Edits to a nanobody designed against a GreA/GreB C-terminal domain protein

The target is a protein from Falsihalocynthiibacter arcticus containing the C-terminal domain of the GreA/GreB transcription elongation factors. The site is a surface of strands and adjoining loops, where nonpolar side chains lie beside both acidic and basic ones. All structures and binding changes described here are computed predictions rather than observations.

Target sequence: MALRVSIILLYRRCRFFSGKFVVAFGAEVDVMAEDDTRRTFRIVGEDEADPAHGLIAPYSPLGDALLSAELGSIVEWRKPAGTVDLVIVAIRFP

Starting nanobody: QVQLVESGGGLVQAGGSLRLSCAASGSVSSIDNYGWYRQAPGKQRELVAAIDYRGNPLYADSVKGRFTLSRDNAKNTVYLQMNSLKPEDTAVYYCNVISKRQYWGQGTQVTVSS

Predicted structure:
């Protein structure tokens, strides 16, 4: 069970879900904030996380907000200072 | 403030080809992503292909190898070359851009007869 679930998540990348292109584990994601700031994040394993370099864990506030989000949708990033809205403008699977 | 105009749809026999065009106007300097979606009667709109500001394309599995997305940045136009068309490709095709929000065209009908 656990091994198959891990393989399915890693191998499939969940790119197309019900005819939608979505953010998945291992994806590289470009987002646009309302202040015209563009950022790149990559969703990686918790042991590989390095927020200073845009490598985020799937269960972090940002990782949770990005996972399964559609290309072009708006997601909320809950930061200590408040919530920031981000538009997903690109998704890549390196 | 982005306007999109699709063209190139029509009726074609299975195995044939069509080329769709989408011209963007208005506030076009900040477009981050161009895409094509399609919607058949009674179905949800689905992504067909998209190309980001870095030039990286994405294709739905059902169209890979048959459809090619390209863009002309000087004309703010994106093209979808559709080859080896099948009856299941029949749908209204919508151009989409992402620029802080999504913008949609009016749609162009593609009908593939068997």
């Amino acid at each position: 069970m656990a091994l198959r679930v891990s393989i399915i998540l890693l191998y499939r990348r969940c790119r197309f879900f019900s005819g939608k292109f979505v953010v998945a584990f291992g994806a590289e994601v470009d987002v646009m904030a309302e202040d015209d700031t563009r950022r790149t994040f990559r969703i990686v394993g918790e042991d590989e996380a390095d927020p200073a370099h845009g490598l985020i864990a799937p269960y972090s506030p940002l990782g949770d907000a990005l996972l399964s989000a559609e290309l072009g949708s708006i997601v909320e990033w809950r930061k200590p200072a408040g919530t920031v809205d981000l538009v997903i403008v690109a998704i890549r699977f390196p | 403030q982005v306007q999109l105009v699709e063209s190139g749809g029509g009726l074609v026999q299975a195995g044939g080809s069509l080329r769709l065009s989408c011209a963007a106007s208005g506030s076009v300097s900040s477009i981050d992503n161009y895409g094509w979606y399609r919607q058949a009667p009674g179905k949800q709109r689905e992504l067909v292909a998209a190309i980001d500001y870095r030039g990286n394309p994405l294709y739905a599995d059902s169209v890979k190898g048959r459809f090619t997305l390209s863009r002309d940045n000087a004309k703010n136009t994106v093209y979808l070359q559709m080859n080896s068309l099948k009856p299941e490709d029949t749908a209204v095709y919508y151009c989409n851009v992402i620029s802080k929000r999504q913008y949609w065209g009016q749609g162009t009908q593609v009908t593939v007869s068997s």

Numbering is sequential along each chain, not by an antibody scheme. Every edit is to the nanobody, and each trial is compared with the template, the best design up to that point.

Trial 1. The edit is asparagine 56 to serine, in CDR2, where the asparagine only grazes target Arg92. Predicted affinity increases, and the variant becomes the template. Ser56 rests against Arg92, and new contacts join binder Asn33, Arg54 and Leu58 to target Leu71, Glu28 and Phe93, respectively. The shorter side chain may let the loop settle closer.

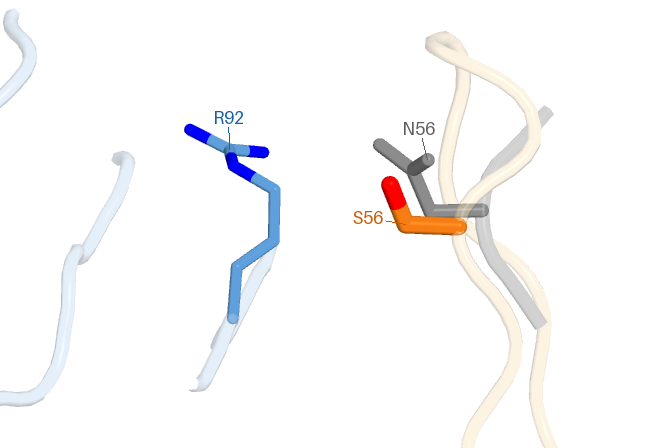
Asparagine 56 to serine beside target Arg92, with the old side chain gray, the new one orange and target residues blue. The close-ups each come from a single predicted structure, whose polar contacts are dashed; a bond that most other predictions lack is treated as absent in the text.

Trial 2. Asparagine 33 to arginine alters a CDR1 residue that touches target Leu71 and hydrogen-bonds to the backbone of target Val89. The edit is predicted to be severely damaging, and no reliable complex is modelled. A long, charged side chain probably cannot fit so near the target's strand.

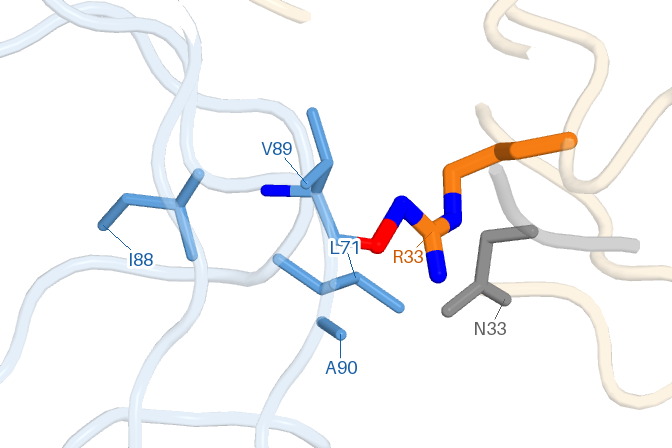
Asparagine 33 to arginine, with target Leu71, Ile88, Val89 and Ala90.

Trial 3. Serine 99 to tyrosine, in CDR3, replaces a residue with no lasting target contact. The edit is predicted to be tolerated but brings no gain, so the template stands. The tyrosine also stays clear of the target, which likely explains the indifference.

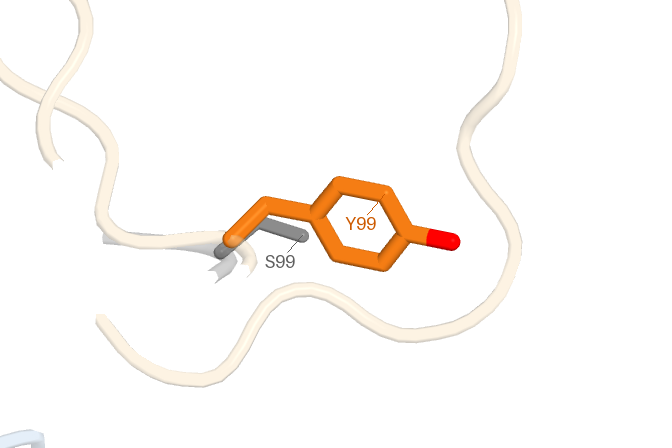
Serine 99 to tyrosine, with no target residue near enough to draw.

Trial 4. Isoleucine 98 to valine shortens a CDR3 side chain lying against target Leu71, Gly72 and Val89. The variant comes out far behind in the prediction, without a dependable binding orientation. Valine is only one carbon smaller, suggesting that this nonpolar patch needs a close fit.

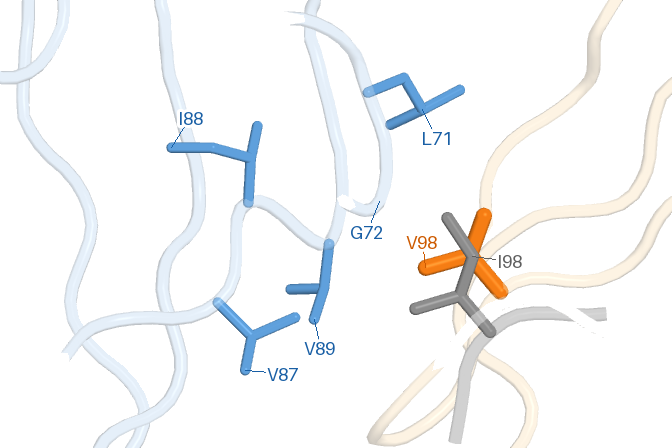
Isoleucine 98 to valine, with target Leu71, Gly72 and Val87 to Val89.

Trial 5. Aspartate 52 to serine changes a CDR2 residue that touches target Ala90 and forms a salt bridge with target Arg92. The variant is expected to be a much weaker binder, and its placement is uncertain. Serine cannot balance the arginine's charge, so the ion pair is probably an anchor.

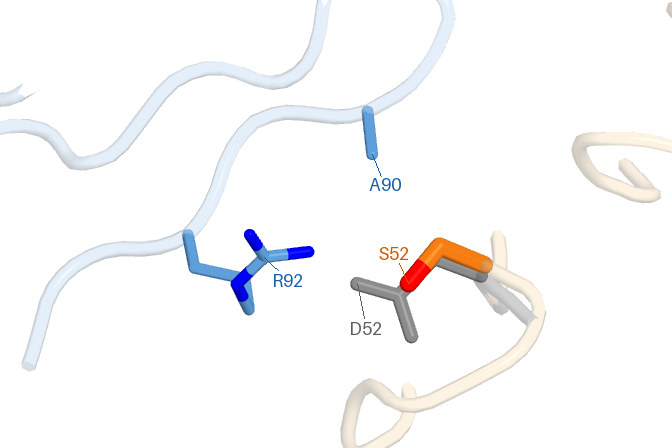
Aspartate 52 to serine, laid onto the earlier pose, with target Ala90 and Arg92.

Trial 6. Leucine 58 to asparagine replaces a CDR2 side chain packed against target Phe21 and Phe93. The edit is predicted to be advantageous and enters the template. Asn58 keeps Phe21 and hydrogen-bonds to target Arg15, while binder Leu47 gains target Phe16. These contacts may outweigh the losses, which include the hydrogen bonds from binder Asn33 to target Val89 and from binder Tyr53 to target Asp30.

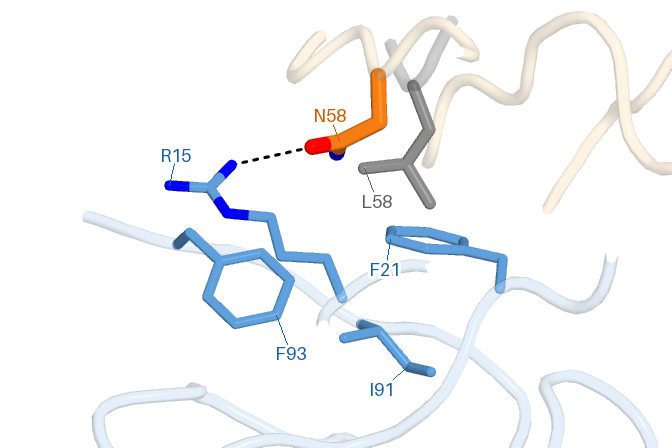
Leucine 58 to asparagine, with target Arg15, Phe21, Ile91 and Phe93.

Trial 7. Three edits come together: arginine 54 to glutamate, isoleucine 98 to tyrosine and glutamine 102 to valine. Arg54 pairs with target Glu28 and lies against the like-charged target Arg92, Ile98 touches target Leu71 and Val89, and Gln102 hydrogen-bonds to the backbone of target Gly72. Predicted affinity decreases sharply, and no convincing complex emerges. Charge reversal, crowding at 98 and valine's lack of a hydrogen-bonding side chain could each contribute.

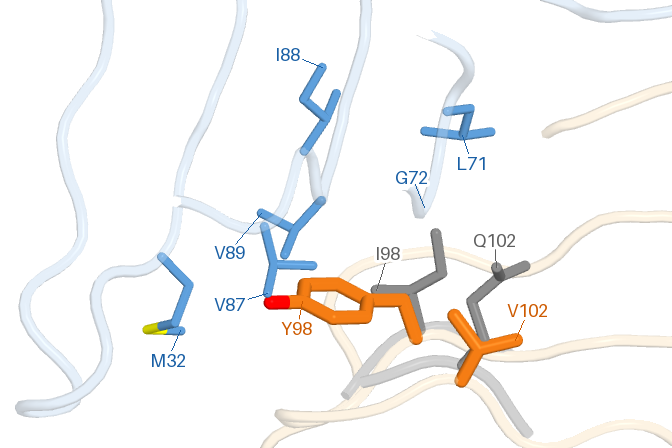
Isoleucine 98 to tyrosine and glutamine 102 to valine, laid onto the earlier pose, with target residues including Leu71, Gly72 and Val89.

Trial 8. Valine 28 to isoleucine enlarges a CDR1 residue that has no regular contact with the target. The variant comes out level in the prediction and is not retained. Isoleucine makes no steady contact either, so the added carbon presumably has nothing to act on.

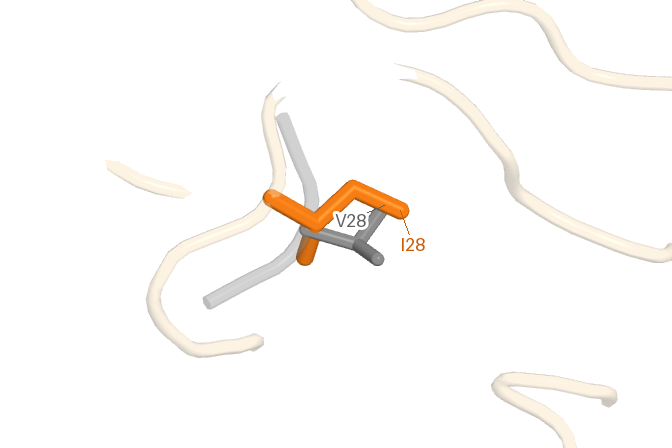
Valine 28 to isoleucine, with no target residue in drawing range.

Trial 9. The edits are arginine 54 to glutamate, serine 56 to arginine and asparagine 58 to leucine. Arg54 pairs with target Glu28, both Arg54 and Ser56 touch target Arg92, and Asn58 contacts target Arg15 and Phe21. A much weaker binder is expected. Glu54 has no stable partner, Arg56 brings positive charge against Arg92, and Leu58 trades Arg15 for target Phe93. Binder Asp52 also loses its packing on Arg92 and nears target Asp30. Charge repulsion is a plausible cause, though no edit is isolated.

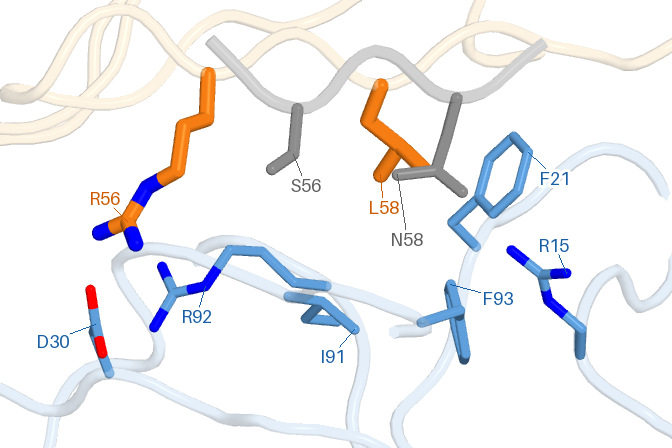
Asparagine 58 to leucine and serine 56 to arginine, with target residues including Arg15, Phe21, Arg92 and Phe93.

Trial 10. This trial combines arginine 54 to histidine, asparagine 58 to tryptophan and lysine 100 to histidine. In that order, the old residues contact target Glu28 and Arg92, target Arg15 and Phe21, and target Asp36. The set is predicted to be highly damaging, leaving the docking unresolved. Mostly neutral histidines would weaken the salt bridges to Glu28 and Asp36, and tryptophan may be too bulky, but these effects cannot be separated.

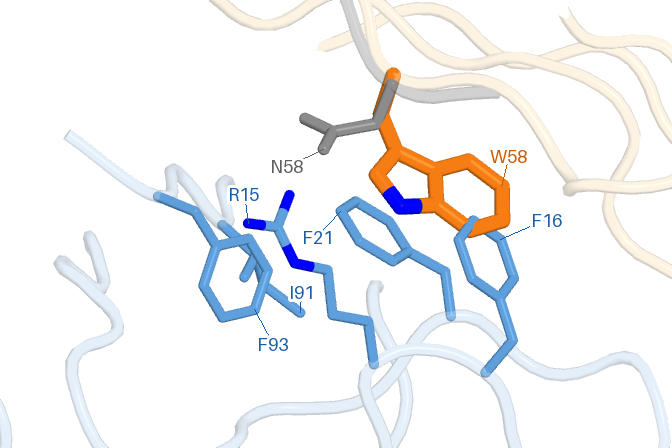
Asparagine 58 to tryptophan, laid onto the earlier pose, with target residues including Arg15, Phe16 and Phe21.

Trial 11. The edits are proline 57 to alanine, asparagine 58 to proline and serine 99 to tyrosine. Of the old residues, only Asn58 engages the target, at Arg15 and Phe21. The variant comes out ahead in the prediction, and all three edits enter the template. Pro58 lies against Phe21, while Ala57 and Tyr99 make no steady contact. The Asn33 and Tyr53 hydrogen bonds lost in trial 6 return, and binder Asp52 again touches target Ala90. Moving the proline may reshape CDR2 favorably, although the gain belongs to the set.

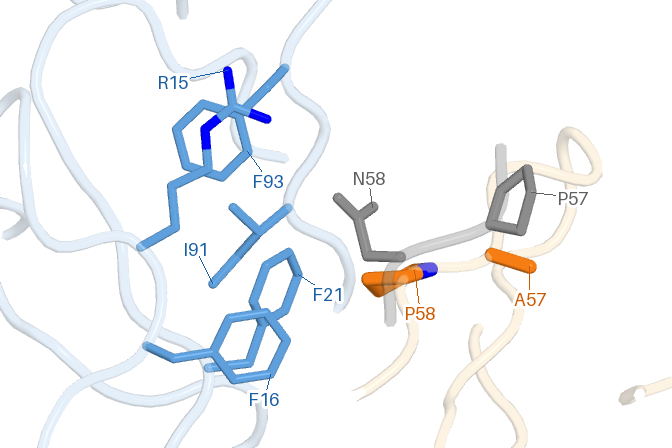
Asparagine 58 to proline and proline 57 to alanine, with target residues including Arg15, Phe16 and Phe21.

Trial 12. Proline 58 to tryptophan exchanges the ring that rests on target Phe21 for a much larger one. Predicted affinity decreases steeply, and the nanobody cannot be placed with confidence. The space that accepts leucine, asparagine or proline is probably too small for tryptophan.

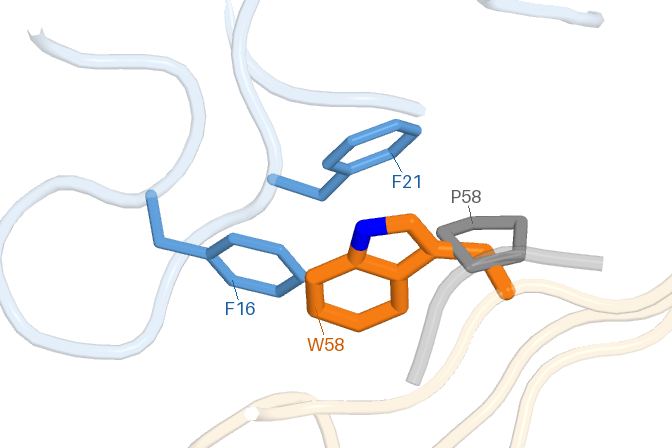
Proline 58 to tryptophan, laid onto the earlier pose, with target Phe16 and Phe21.

Trial 13. Isoleucine 98 to phenylalanine puts an aromatic ring in place of the side chain touching target Leu71, Gly72 and Val89. The edit is predicted to be strongly damaging. Phe98 keeps those partners and adds target Val87, but the nanobody shifts. Binder Asp32 and Asn33 leave Val89 for other partners, and binder Glu46 loses target Gly19. Together with trial 4, this suggests that shape matters here more than added nonpolar surface.

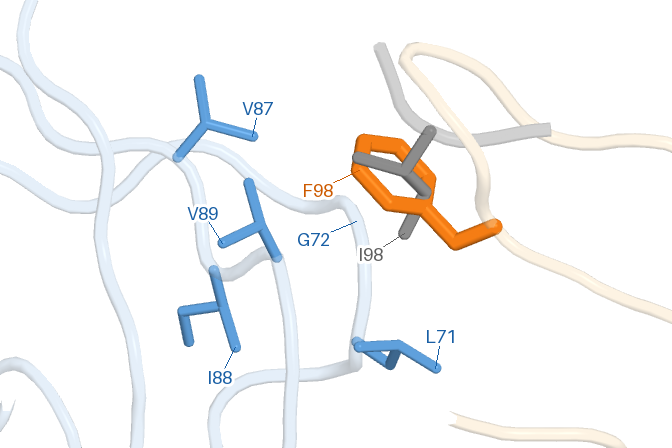
Isoleucine 98 to phenylalanine, with target Leu71, Gly72 and Val87 to Val89.

Trial 14. Arginine 54 to serine removes a side chain that pairs with target Glu28 and lies against target Arg92. Predicted affinity is essentially unchanged, and the template stands. Ser54 only brushes Arg92. Relief of the repulsion between the arginines may offset the lost salt bridge.

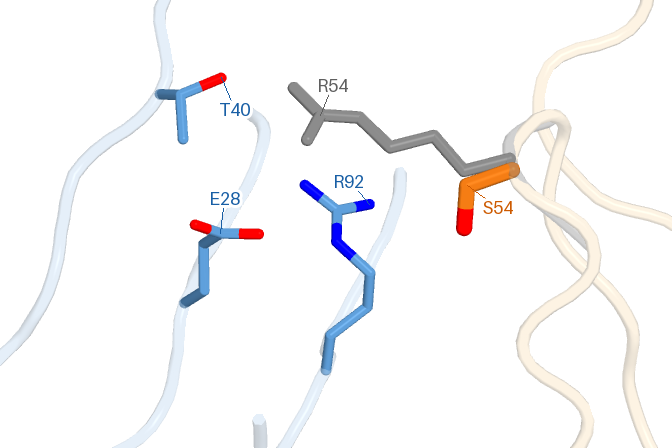
Arginine 54 to serine, with target Glu28, Thr40 and Arg92.

Trial 15. Aspartate 32 to tyrosine alters a CDR1 residue that forms a salt bridge with target Arg38 and touches target Val89. The edit is predicted to be tolerated, without advantage, and is not kept. Tyr32 lies against target Met32, Arg38 and Val89, and binder Tyr53 gains a hydrogen bond to Arg38. These contacts apparently compensate for the ion pair.

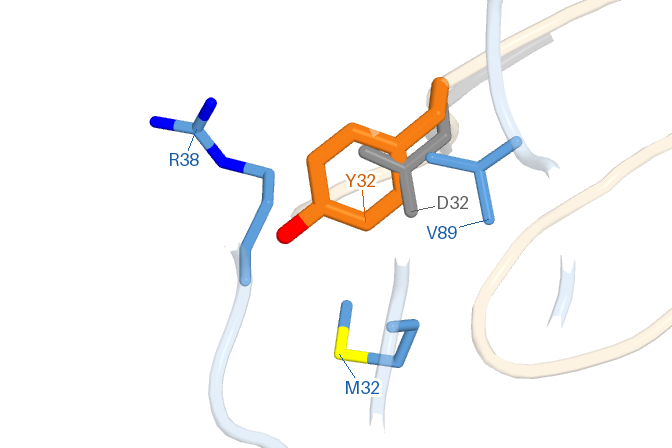
Aspartate 32 to tyrosine, with target Met32, Arg38 and Val89.

Trial 16. The edits are asparagine 33 to serine, serine 56 to arginine and tyrosine 99 to serine. Asn33 contacts target Leu71 and Val89, Ser56 touches target Arg92, and Tyr99 has no steady partner. The variant falls far behind in the prediction and yields no trustworthy complex. Since serine and tyrosine were interchangeable at 99 in trial 3, the likelier causes are a shortened reach at 33 or repulsion between Arg56 and Arg92.

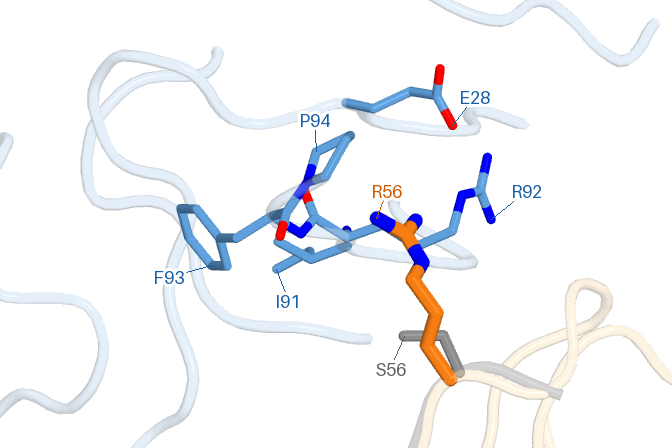
Serine 56 to arginine, laid onto the earlier pose, with target residues including Glu28, Arg92 and Phe93.

Trial 17. Arginine 54 to threonine again replaces the residue contacting target Glu28 and Arg92. The variant is expected to bind about as well as the template, which remains in place. Thr54 rests on Arg92, while binder Tyr53 loses its hydrogen bond to target Asp30. As with serine, shedding the charge probably removes an attraction and a repulsion together.

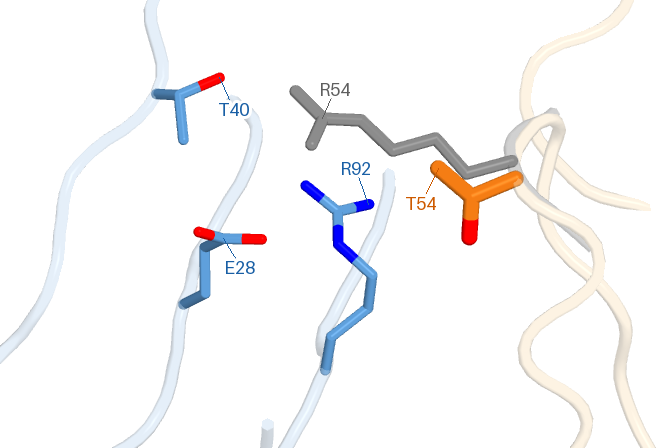
Arginine 54 to threonine, with target Glu28, Thr40 and Arg92.

Trial 18. This trial joins aspartate 32 to threonine, tyrosine 59 to asparagine and isoleucine 98 to leucine. Asp32 contacts target Arg38 and Val89, Tyr59 skims target Phe16, and Ile98 meets target Leu71, Gly72 and Val89. Predicted affinity decreases greatly, with no well-defined complex. Leucine's different branching is a suspect, given the sensitivity of position 98, but the other edits may share responsibility.

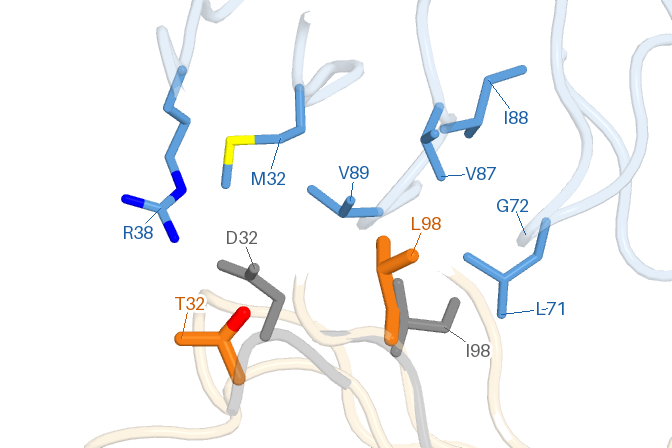
Isoleucine 98 to leucine and aspartate 32 to threonine, laid onto the earlier pose, with target residues including Arg38, Leu71 and Val89.

Trial 19. Serine 56 to asparagine, proline 58 to leucine and tyrosine 99 to serine restore three starting residues. Ser56 touches target Arg92, Pro58 touches target Phe21, and Tyr99 stays clear of the target. The variant is expected to be a far weaker binder. Asn56 still meets Arg92, and Leu58 reaches target Phe21, Ile91 and Phe93, but the nanobody moves. Binder Leu47 loses target Phe16, Asp52 no longer packs on Arg92, and Arg54 loses target Glu28. The larger CDR2 side chains may jointly displace the loop.

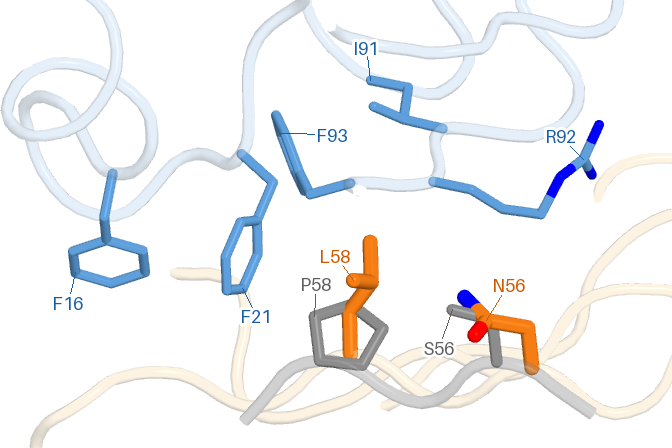
Proline 58 to leucine and serine 56 to asparagine, with target residues including Phe21, Ile91, Arg92 and Phe93.

The best design overall is that of trial 11, carrying Ser56, Ala57, Pro58 and Tyr99. It comes out far ahead of the start in the prediction, with a confidently modelled interface.

Final nanobody: QVQLVESGGGLVQAGGSLRLSCAASGSVSSIDNYGWYRQAPGKQRELVAAIDYRGSAPYADSVKGRFTLSRDNAKNTVYLQMNSLKPEDTAVYYCNVIYKRQYWGQGTQVTVSS

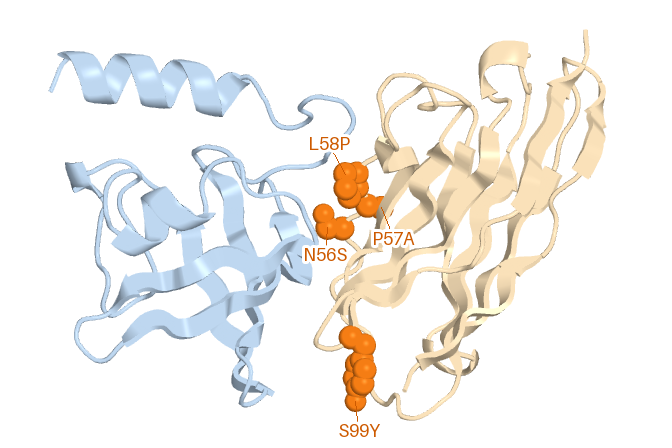
The final complex, with the target pale blue, the binder pale orange and side chains that differ from the start as orange spheres.

For this target, the predictions favor isoleucine at binder position 98 against target Leu71, Gly72 and Val89, aspartate at 52 paired with target Arg92, and asparagine at 33 beside the target's Val89 backbone. They also favor compact CDR2 residues: serine at 56 against Arg92, and asparagine or proline at 58 against target Phe21, the proline tested together with Ala57 and Tyr99. Binder Glu46 and Leu47 on the target loop around Gly19, Tyr53 at target Asp30, Lys100 at target Asp36 and Gln102 at target Gly72 complete the modelled interface, though none is tested alone.

There is more latitude at position 54 (arginine, serine or threonine), at 32 (aspartate or tyrosine), and at 28 and 99, away from the target. The predictions argue against valine or phenylalanine at 98, serine at 52, arginine at 33 and tryptophan at 58. Arginine at 56 and glutamate at 54 also look unfavorable, but that evidence comes only from combined edits.